Q: What is the target, and where does the nanobody sit on it?
The target sequence is: MIKVNVLYPNGPQATFDFDYYRNTHLPLVAELLGDALQDKHVEMGLDASPGGEKAPYIAIGSLYFATVEAFHASLGPHAEQLMADVINFTNTQPSFQVSELL
The starting nanobody sequence is: QVQLQESGGGLVQPGGSLRLSCAASGSLLRFYAVGWYRQAPGKQRELVAAISTGGGTDYADSVKGRFTISRDNAKNTVYLQMNSLKPEDTAVYYCTAFRLSTMTLYWGQGTQVTVSS

Modelled complex:
């Protein structure tokens, strides 16, 4: 199983609309990626590390796929549309981590 | 990193024409799918036209036959020719560059187009 983390960096001017992400963006991801998408959720960064430091990410999106091939094939036709929606919920530029669950 | 700068917006009467330009710096546009989006007040930003790295074009239904996207890779510039303009075309127009290999979408700052008598 493959996990794709979408990492939204935190910063003094960072904003993130969690209601839009949960109620509009993630449903759009699920609609476009179809059966290739196994699961999805979003995590809100908390300033609650052991030293009390600010969260390095304001939000983390998580998407789950059976394989890297399933991820690439489902995303490719829809990637630009999904990235164009990012301005509707955040002023941050996401980065991506693709990982295998062990 | 690519930086995008739009120009060519302005006030025009219904039925008129404008040509928008998007000049890129920092990278070559031939490596990107390039598009034009627009946002009218109180509305979501919508795709208007796109041109792929291979030259294939796509248009929103509302602008087909009136708008033409083109690219000049030698000038590192993309254009939107807008003909037969209507009041409903009034919006801020944004140039974009997208690279699938990095999942990165770059936006210009926007140029205002106002269609009004």
């Amino acid at each position: 199983m493959i996990k794709v983390n979408v990492l939204y960096p935190n910063g003094p001017q960072a904003t993130f609309d969690f209601d839009y992400y949960r109620n509009t963006h993630l449903p759009l991801v699920a609609e476009l990626l179809g059966d290739a998408l196994q699961d999805k959720h979003v995590e809100m960064g908390l300033d609650a590390s052991p030293g009390g430091e600010k969260a390095p990410y304001i939000a983390i999106g998580s998407l789950y796929f059976a394989t890297v091939e399933a991820f690439h094939a489902s995303l490719g036709p829809h990637a630009e549309q999904l990235m164009a929606d990012v301005i509707n919920f955040t002023n941050t530029q996401p980065s991506f981590q693709v990982s295998e669950l062990l | 990193q690519v930086q995008l700068q739009e120009s060519g917006g302005g006030l025009v009467q219904p039925g008129g024409s404008l040509r928008l330009s998007c000049a890129a710096s920092g990278s070559l546009l031939r490596f990107y799918a390039v598009g034009w989006y627009r946002q009218a007040p109180g509305k979501q930003r919508e795709l208007v036209a796109a041109i792929s790295t291979g030259g294939g074009t796509d248009y929103a239904d509302s602008v087909k036959g009136r708008f033409t996207i083109s690219r000049d890779n030698a000038k590192n510039t993309v254009y939107l020719q807008m003909n037969s303009l209507k009041p409903e075309d009034t919006a801020v127009y944004y140039c974009t560059a997208f690279r699938l290999s990095t999942m990165t979408l770059y936006w210009g700052q926007g140029t205002q187009v106002t269609v009004s008598s």

A: The target is an EthD family reductase from Cobetia crustatorum, possibly just one domain of it. The site is mostly helical, taking in target Y20 and much of the stretch from L75 to N88, along with loop residue Q93 and strand residue F96. Numbering is sequential along each chain, not an antibody scheme. All structures and outcomes here are computed, and none is measured.

Q: The first candidate changes A to Y at position 33 in the binder's CDR1, where alanine only grazes target E80. How does it fare?

A: It ranks worse than its parent, the best design so far, and has no reliable pose. A rigid aromatic ring may fit poorly beside that glutamate.

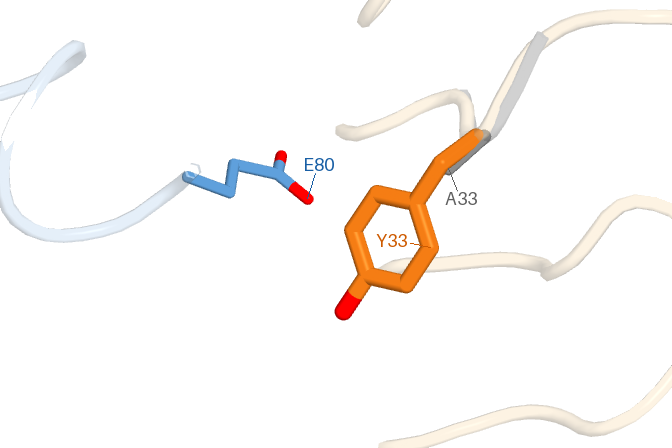
A to Y at position 33, laid onto the parent's pose near target E80, with the old side chain gray, the new one orange and target residues blue. The close-ups each come from a single predicted structure, whose polar contacts are dashed; the discussion ignores those that don't recur across predictions.

Q: What about L to V at position 100, T to G at position 104 and L to F at position 105? In CDR3, L100 rests on target G76, T104 brushes Q93, and L105 lies against M83 and A84.

A: Predicted affinity is lower, and the binding geometry is uncertain. Valine shortens reach, glycine loosens the backbone and phenylalanine adds bulk, so any of them could be responsible.

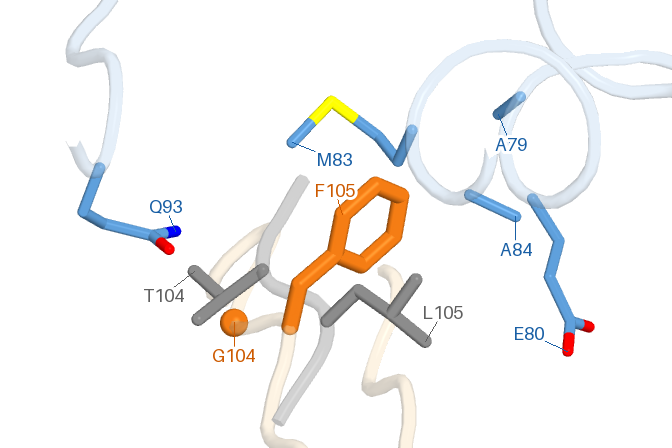
L to F at position 105 and T to G at position 104, laid onto the parent's pose by target A79, E80, M83, A84 and Q93.

Q: Another candidate combines T to M at position 96, F to N at position 98 and L to F at position 105. Binder T96 skims target E80, F98 presses against A79, E80 and M83, and L105 meets M83 and A84.

A: This ranks worse, with no dependable placement. Trading an aromatic ring for a small polar amide plausibly gives up hydrophobic contact, though that substitution is not isolated.

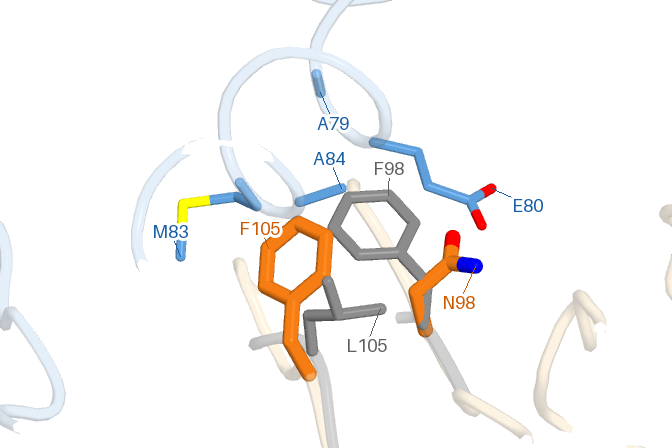
L to F at position 105 and F to N at position 98, laid onto the parent's pose by target A79, E80, M83 and A84.

Q: And F to Y at position 98 alone, where the ring touches target A79, E80 and M83?

A: The candidate ranks worse and lacks a trustworthy pose. Tyrosine adds only a hydroxyl, which suggests this spot has little room or no good partner for a polar group.

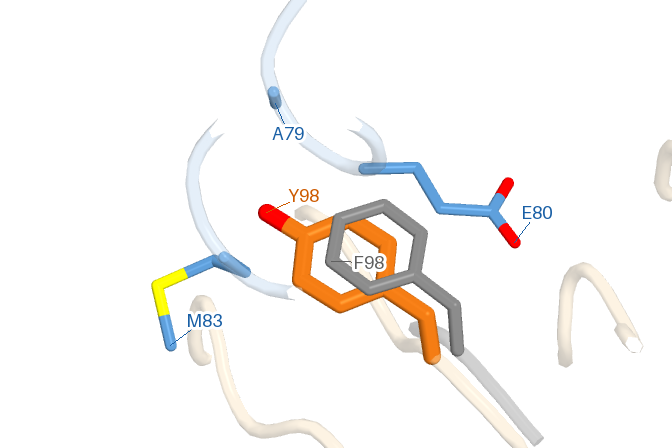
F to Y at position 98, with target A79, E80 and M83.

Q: What happens with A to R at position 33, where alanine has only marginal contact with target E80?

A: Predicted affinity is far higher, and this becomes the parent. R33 lies against E80 and forms a salt bridge with it. Arginine's long, flexible chain and positive tip likely suit the negative carboxylate in a way tyrosine does not.

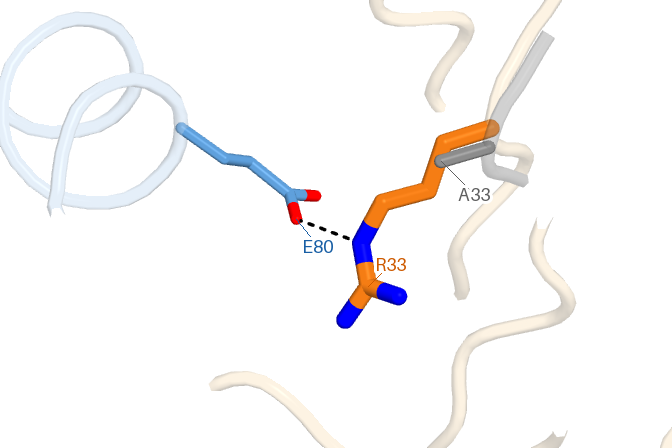
A to R at position 33, with target E80.

Q: Next come F to I at position 31, V to M at position 34 and T to S at position 96. The two CDR1 residues have no lasting target contact, and binder T96 just reaches E80.

A: It ranks better, so all three carry forward. I31 and M34 still make no stable contact, and S96 touches E80 as lightly as threonine does. The contacts do not explain the gain.

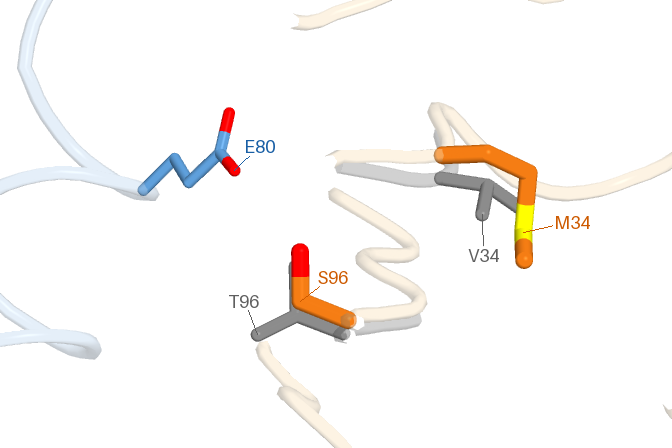
T to S at position 96 and V to M at position 34, with target E80.

Q: Consider R to N at position 33, F to N at position 98 and M to Y at position 103. R33 pairs with target E80, F98 covers A79, E80 and M83, and CDR3's M103 nestles among target L75, A79, M83 and F96.

A: That ranks far worse, without a credible pose. The positive charge disappears and polar groups enter a largely hydrophobic patch, each a possible cause.

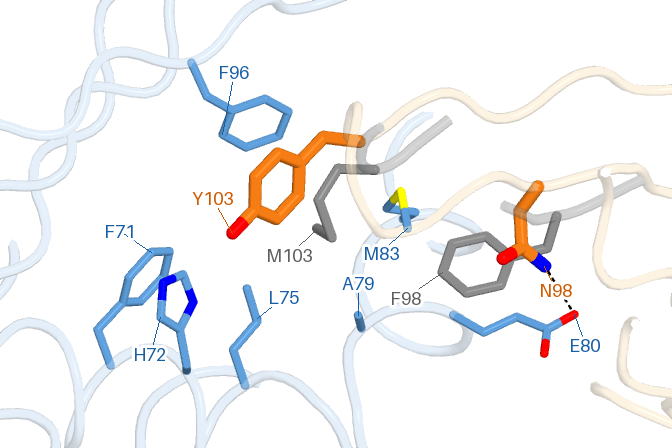
M to Y at position 103 and F to N at position 98, with target F71, H72, L75, A79, E80, M83 and F96.

Q: How about R to Y at position 33, S to E at position 96 and F to N at position 98? All three parent residues meet target E80, R33 through its salt bridge and S96 faintly, and F98 also touches A79 and M83.

A: Predicted affinity is far lower, and the placement is unresolved. Besides removing the arginine and the phenylalanine, this puts an acid near E80, where like charges could repel.

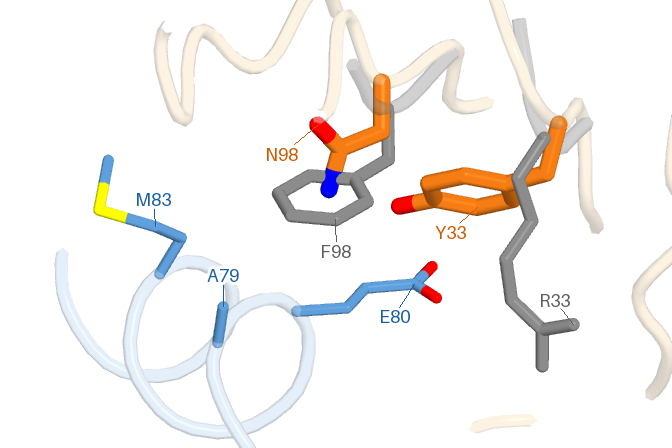
F to N at position 98 and R to Y at position 33, laid onto the parent's pose by target A79, E80 and M83.

Q: What does L to V at position 105 do, given that leucine spans target M83 and A84?

A: It ranks far worse. V105 keeps M83 but loses A84. Elsewhere, binder R33 lies more closely against E80, while framework Y37 loses the hydrogen bond it makes to E80 in the parent. Valine is probably too short to fill the space, and neighboring residues may shift in response.

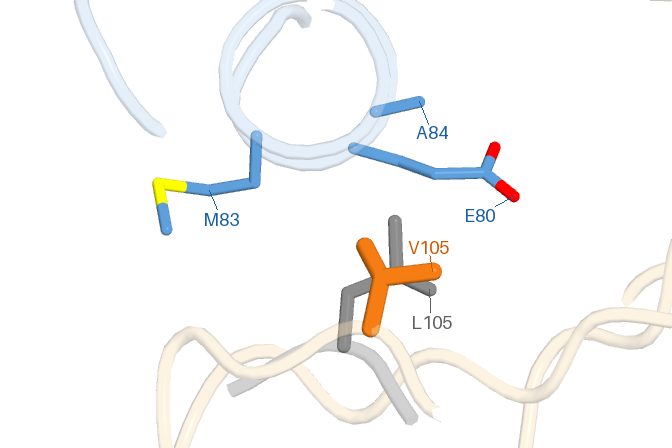
L to V at position 105, with target E80, M83 and A84.

Q: Take L to I at position 29, R to G at position 33 and S to T at position 96. CDR1's L29 has no persistent target contact, R33 bridges to E80, and S96 grazes it.

A: The result ranks far worse. Neither I29 nor G33 engages the target, and binder T96 only brushes E80. The missing salt bridge is the clearest change and the likeliest cause, though it is not isolated.

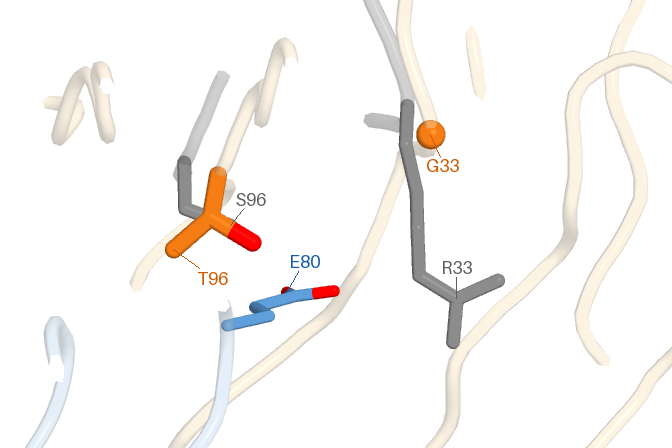
R to G at position 33 and S to T at position 96, with target E80.

Q: Now I to F at position 31, R to D at position 33 and S to T at position 96. I31 makes no lasting contact, while R33 pairs with target E80 and S96 skims it.

A: Far lower predicted affinity comes with an unreliable pose. Two substitutions restore starting residues, while aspartate reverses the charge facing E80, plausibly turning attraction into repulsion.

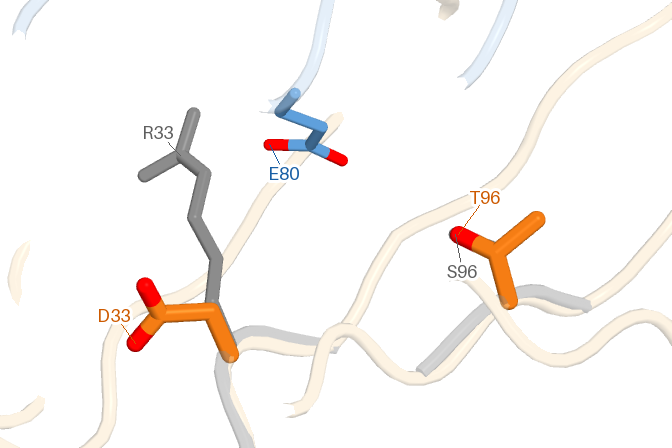
R to D at position 33 and S to T at position 96, laid onto the parent's pose near target E80.

Q: What about L to W at position 105, where leucine sits against target M83 and A84?

A: It ranks far worse, and no convincing pose emerges. Tryptophan may be too bulky to lie against the helix. Together with the valine result, this suggests a space closely matched to leucine.

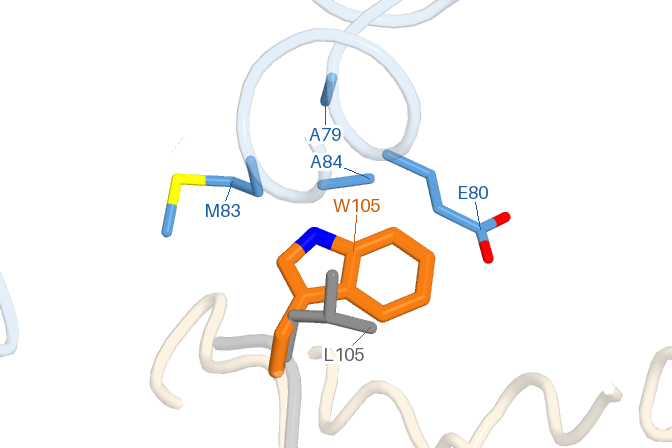
L to W at position 105, laid onto the parent's pose by target A79, E80, M83 and A84.

Q: A candidate has R to D at position 33, T to S at position 53 and S to T at position 96. R33 holds the bridge to target E80, S96 lightly touches it, and CDR2's T53 has no stable contact.

A: Predicted affinity is far lower, and the pose is again in doubt. Charge reversal beside E80 is the natural suspect, although both aspartate candidates also carry threonine at binder position 96.

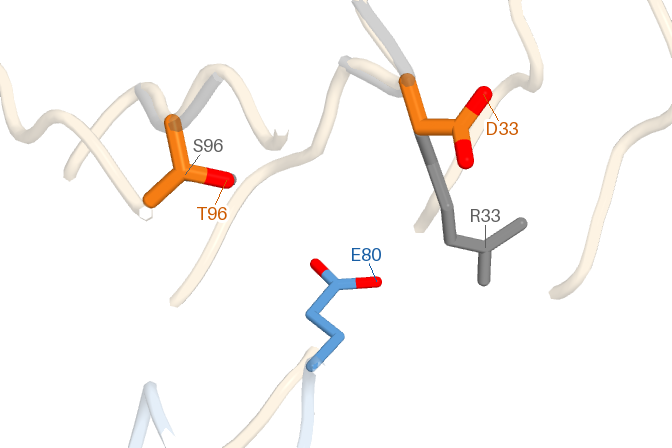
R to D at position 33 and S to T at position 96, laid onto the parent's pose beside target E80.

Q: And L to D at position 28, T to S at position 53 and T to R at position 104? In the parent, none of these CDR residues keeps up contact with the target.

A: This ranks better and becomes the parent, with all three kept. R104 now rests against target Q93, while D28 and S53 remain unengaged. Arginine's reach may help, but the gain belongs to the combination.

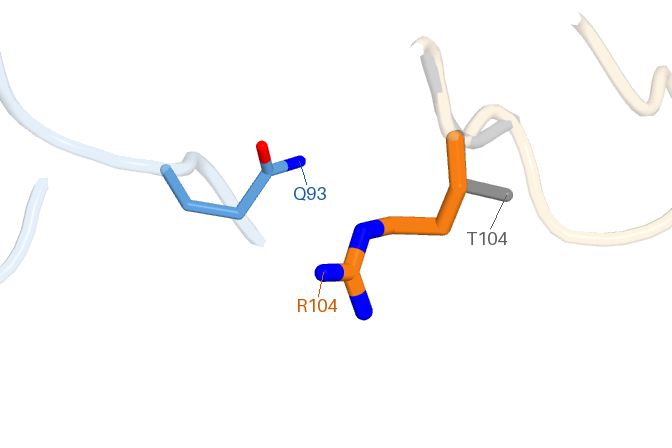
T to R at position 104, with target Q93.

Q: What of R to L at position 33 alone, at the salt bridge with target E80?

A: The candidate ranks far worse and cannot be placed with confidence. Leucine offers a hydrocarbon surface but no charge, which supports the inference that the pairing with E80 matters.

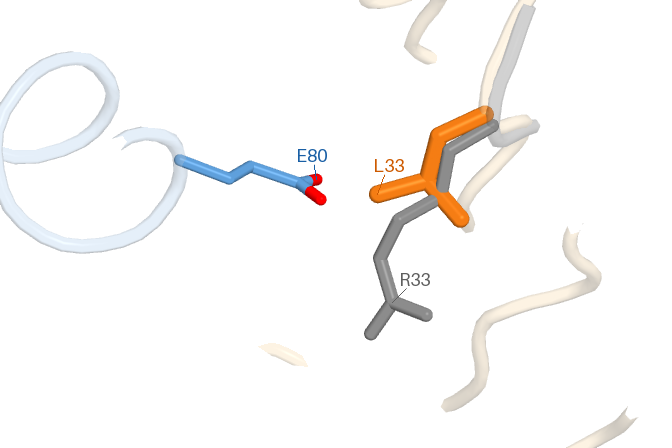
R to L at position 33, with target E80.

Q: How does S to Y at position 96 fare, where serine has only slight contact with target E80?

A: It ranks far worse. Y96 leans on E80 and hydrogen bonds to it, and binder L100 picks up contact with G76, but framework Q44 loses its hydrogen bond to target Y20. The larger ring may shift the nanobody, although the contacts do not fully explain so large a drop.

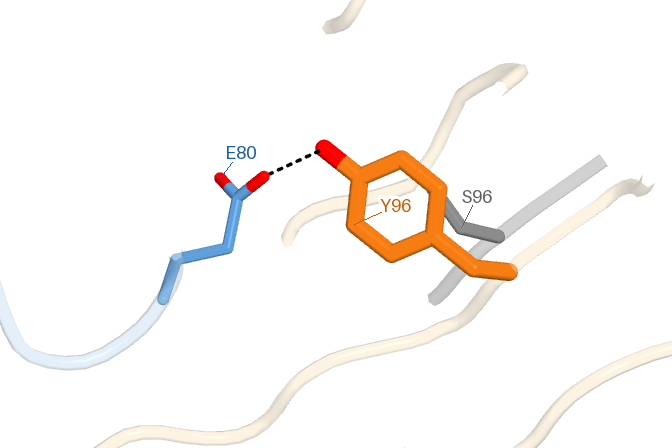
S to Y at position 96, with target E80.

Q: Which design is best overall?

A: It is the one carrying D28, I31, R33, M34, S53, S96 and R104. It ranks far better than the start, and its predicted interface is moderately confident.
Its sequence is: QVQLQESGGGLVQPGGSLRLSCAASGSDLRIYRMGWYRQAPGKQRELVAAISSGGGTDYADSVKGRFTISRDNAKNTVYLQMNSLKPEDTAVYYCSAFRLSTMRLYWGQGTQVTVSS

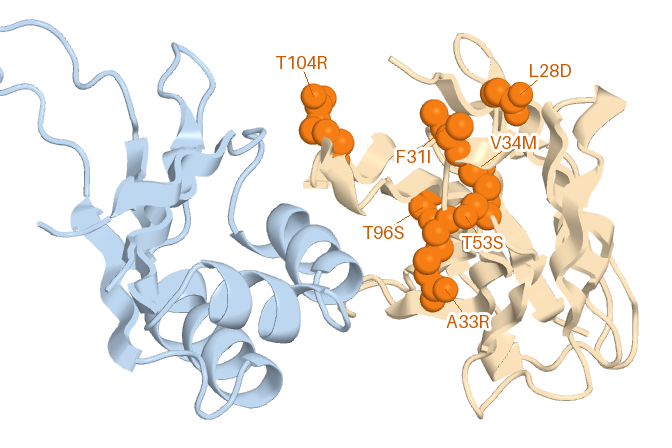
The whole final complex, with the target pale blue, the binder pale orange and side chains that differ from the start as orange spheres.

Q: What does this target want from a binder?

A: The predictions favor arginine at binder position 33 to pair with target E80, beside a hydrophobic CDR3 surface. That surface uses F98 against A79, E80 and M83, M103 against target L75, A79, M83 and F96, and L105 against M83 and A84. A small residue at binder position 96 and an arginine at 104 reaching Q93 are favored too, though each improves the ranking only in combination.

The framework also carries the modelled interface, though no candidate varies it. Binder Y37 hydrogen bonds to E80 and touches A84, Q44 hydrogen bonds to Y20 and touches N88, R45 meets I87, and W107 covers A84 and I87.

The predictions disfavor neutral or acidic replacements for R33, polar groups at 98, a shorter or much bulkier side chain at 105, and tyrosine at binder position 96, even though it adds a hydrogen bond.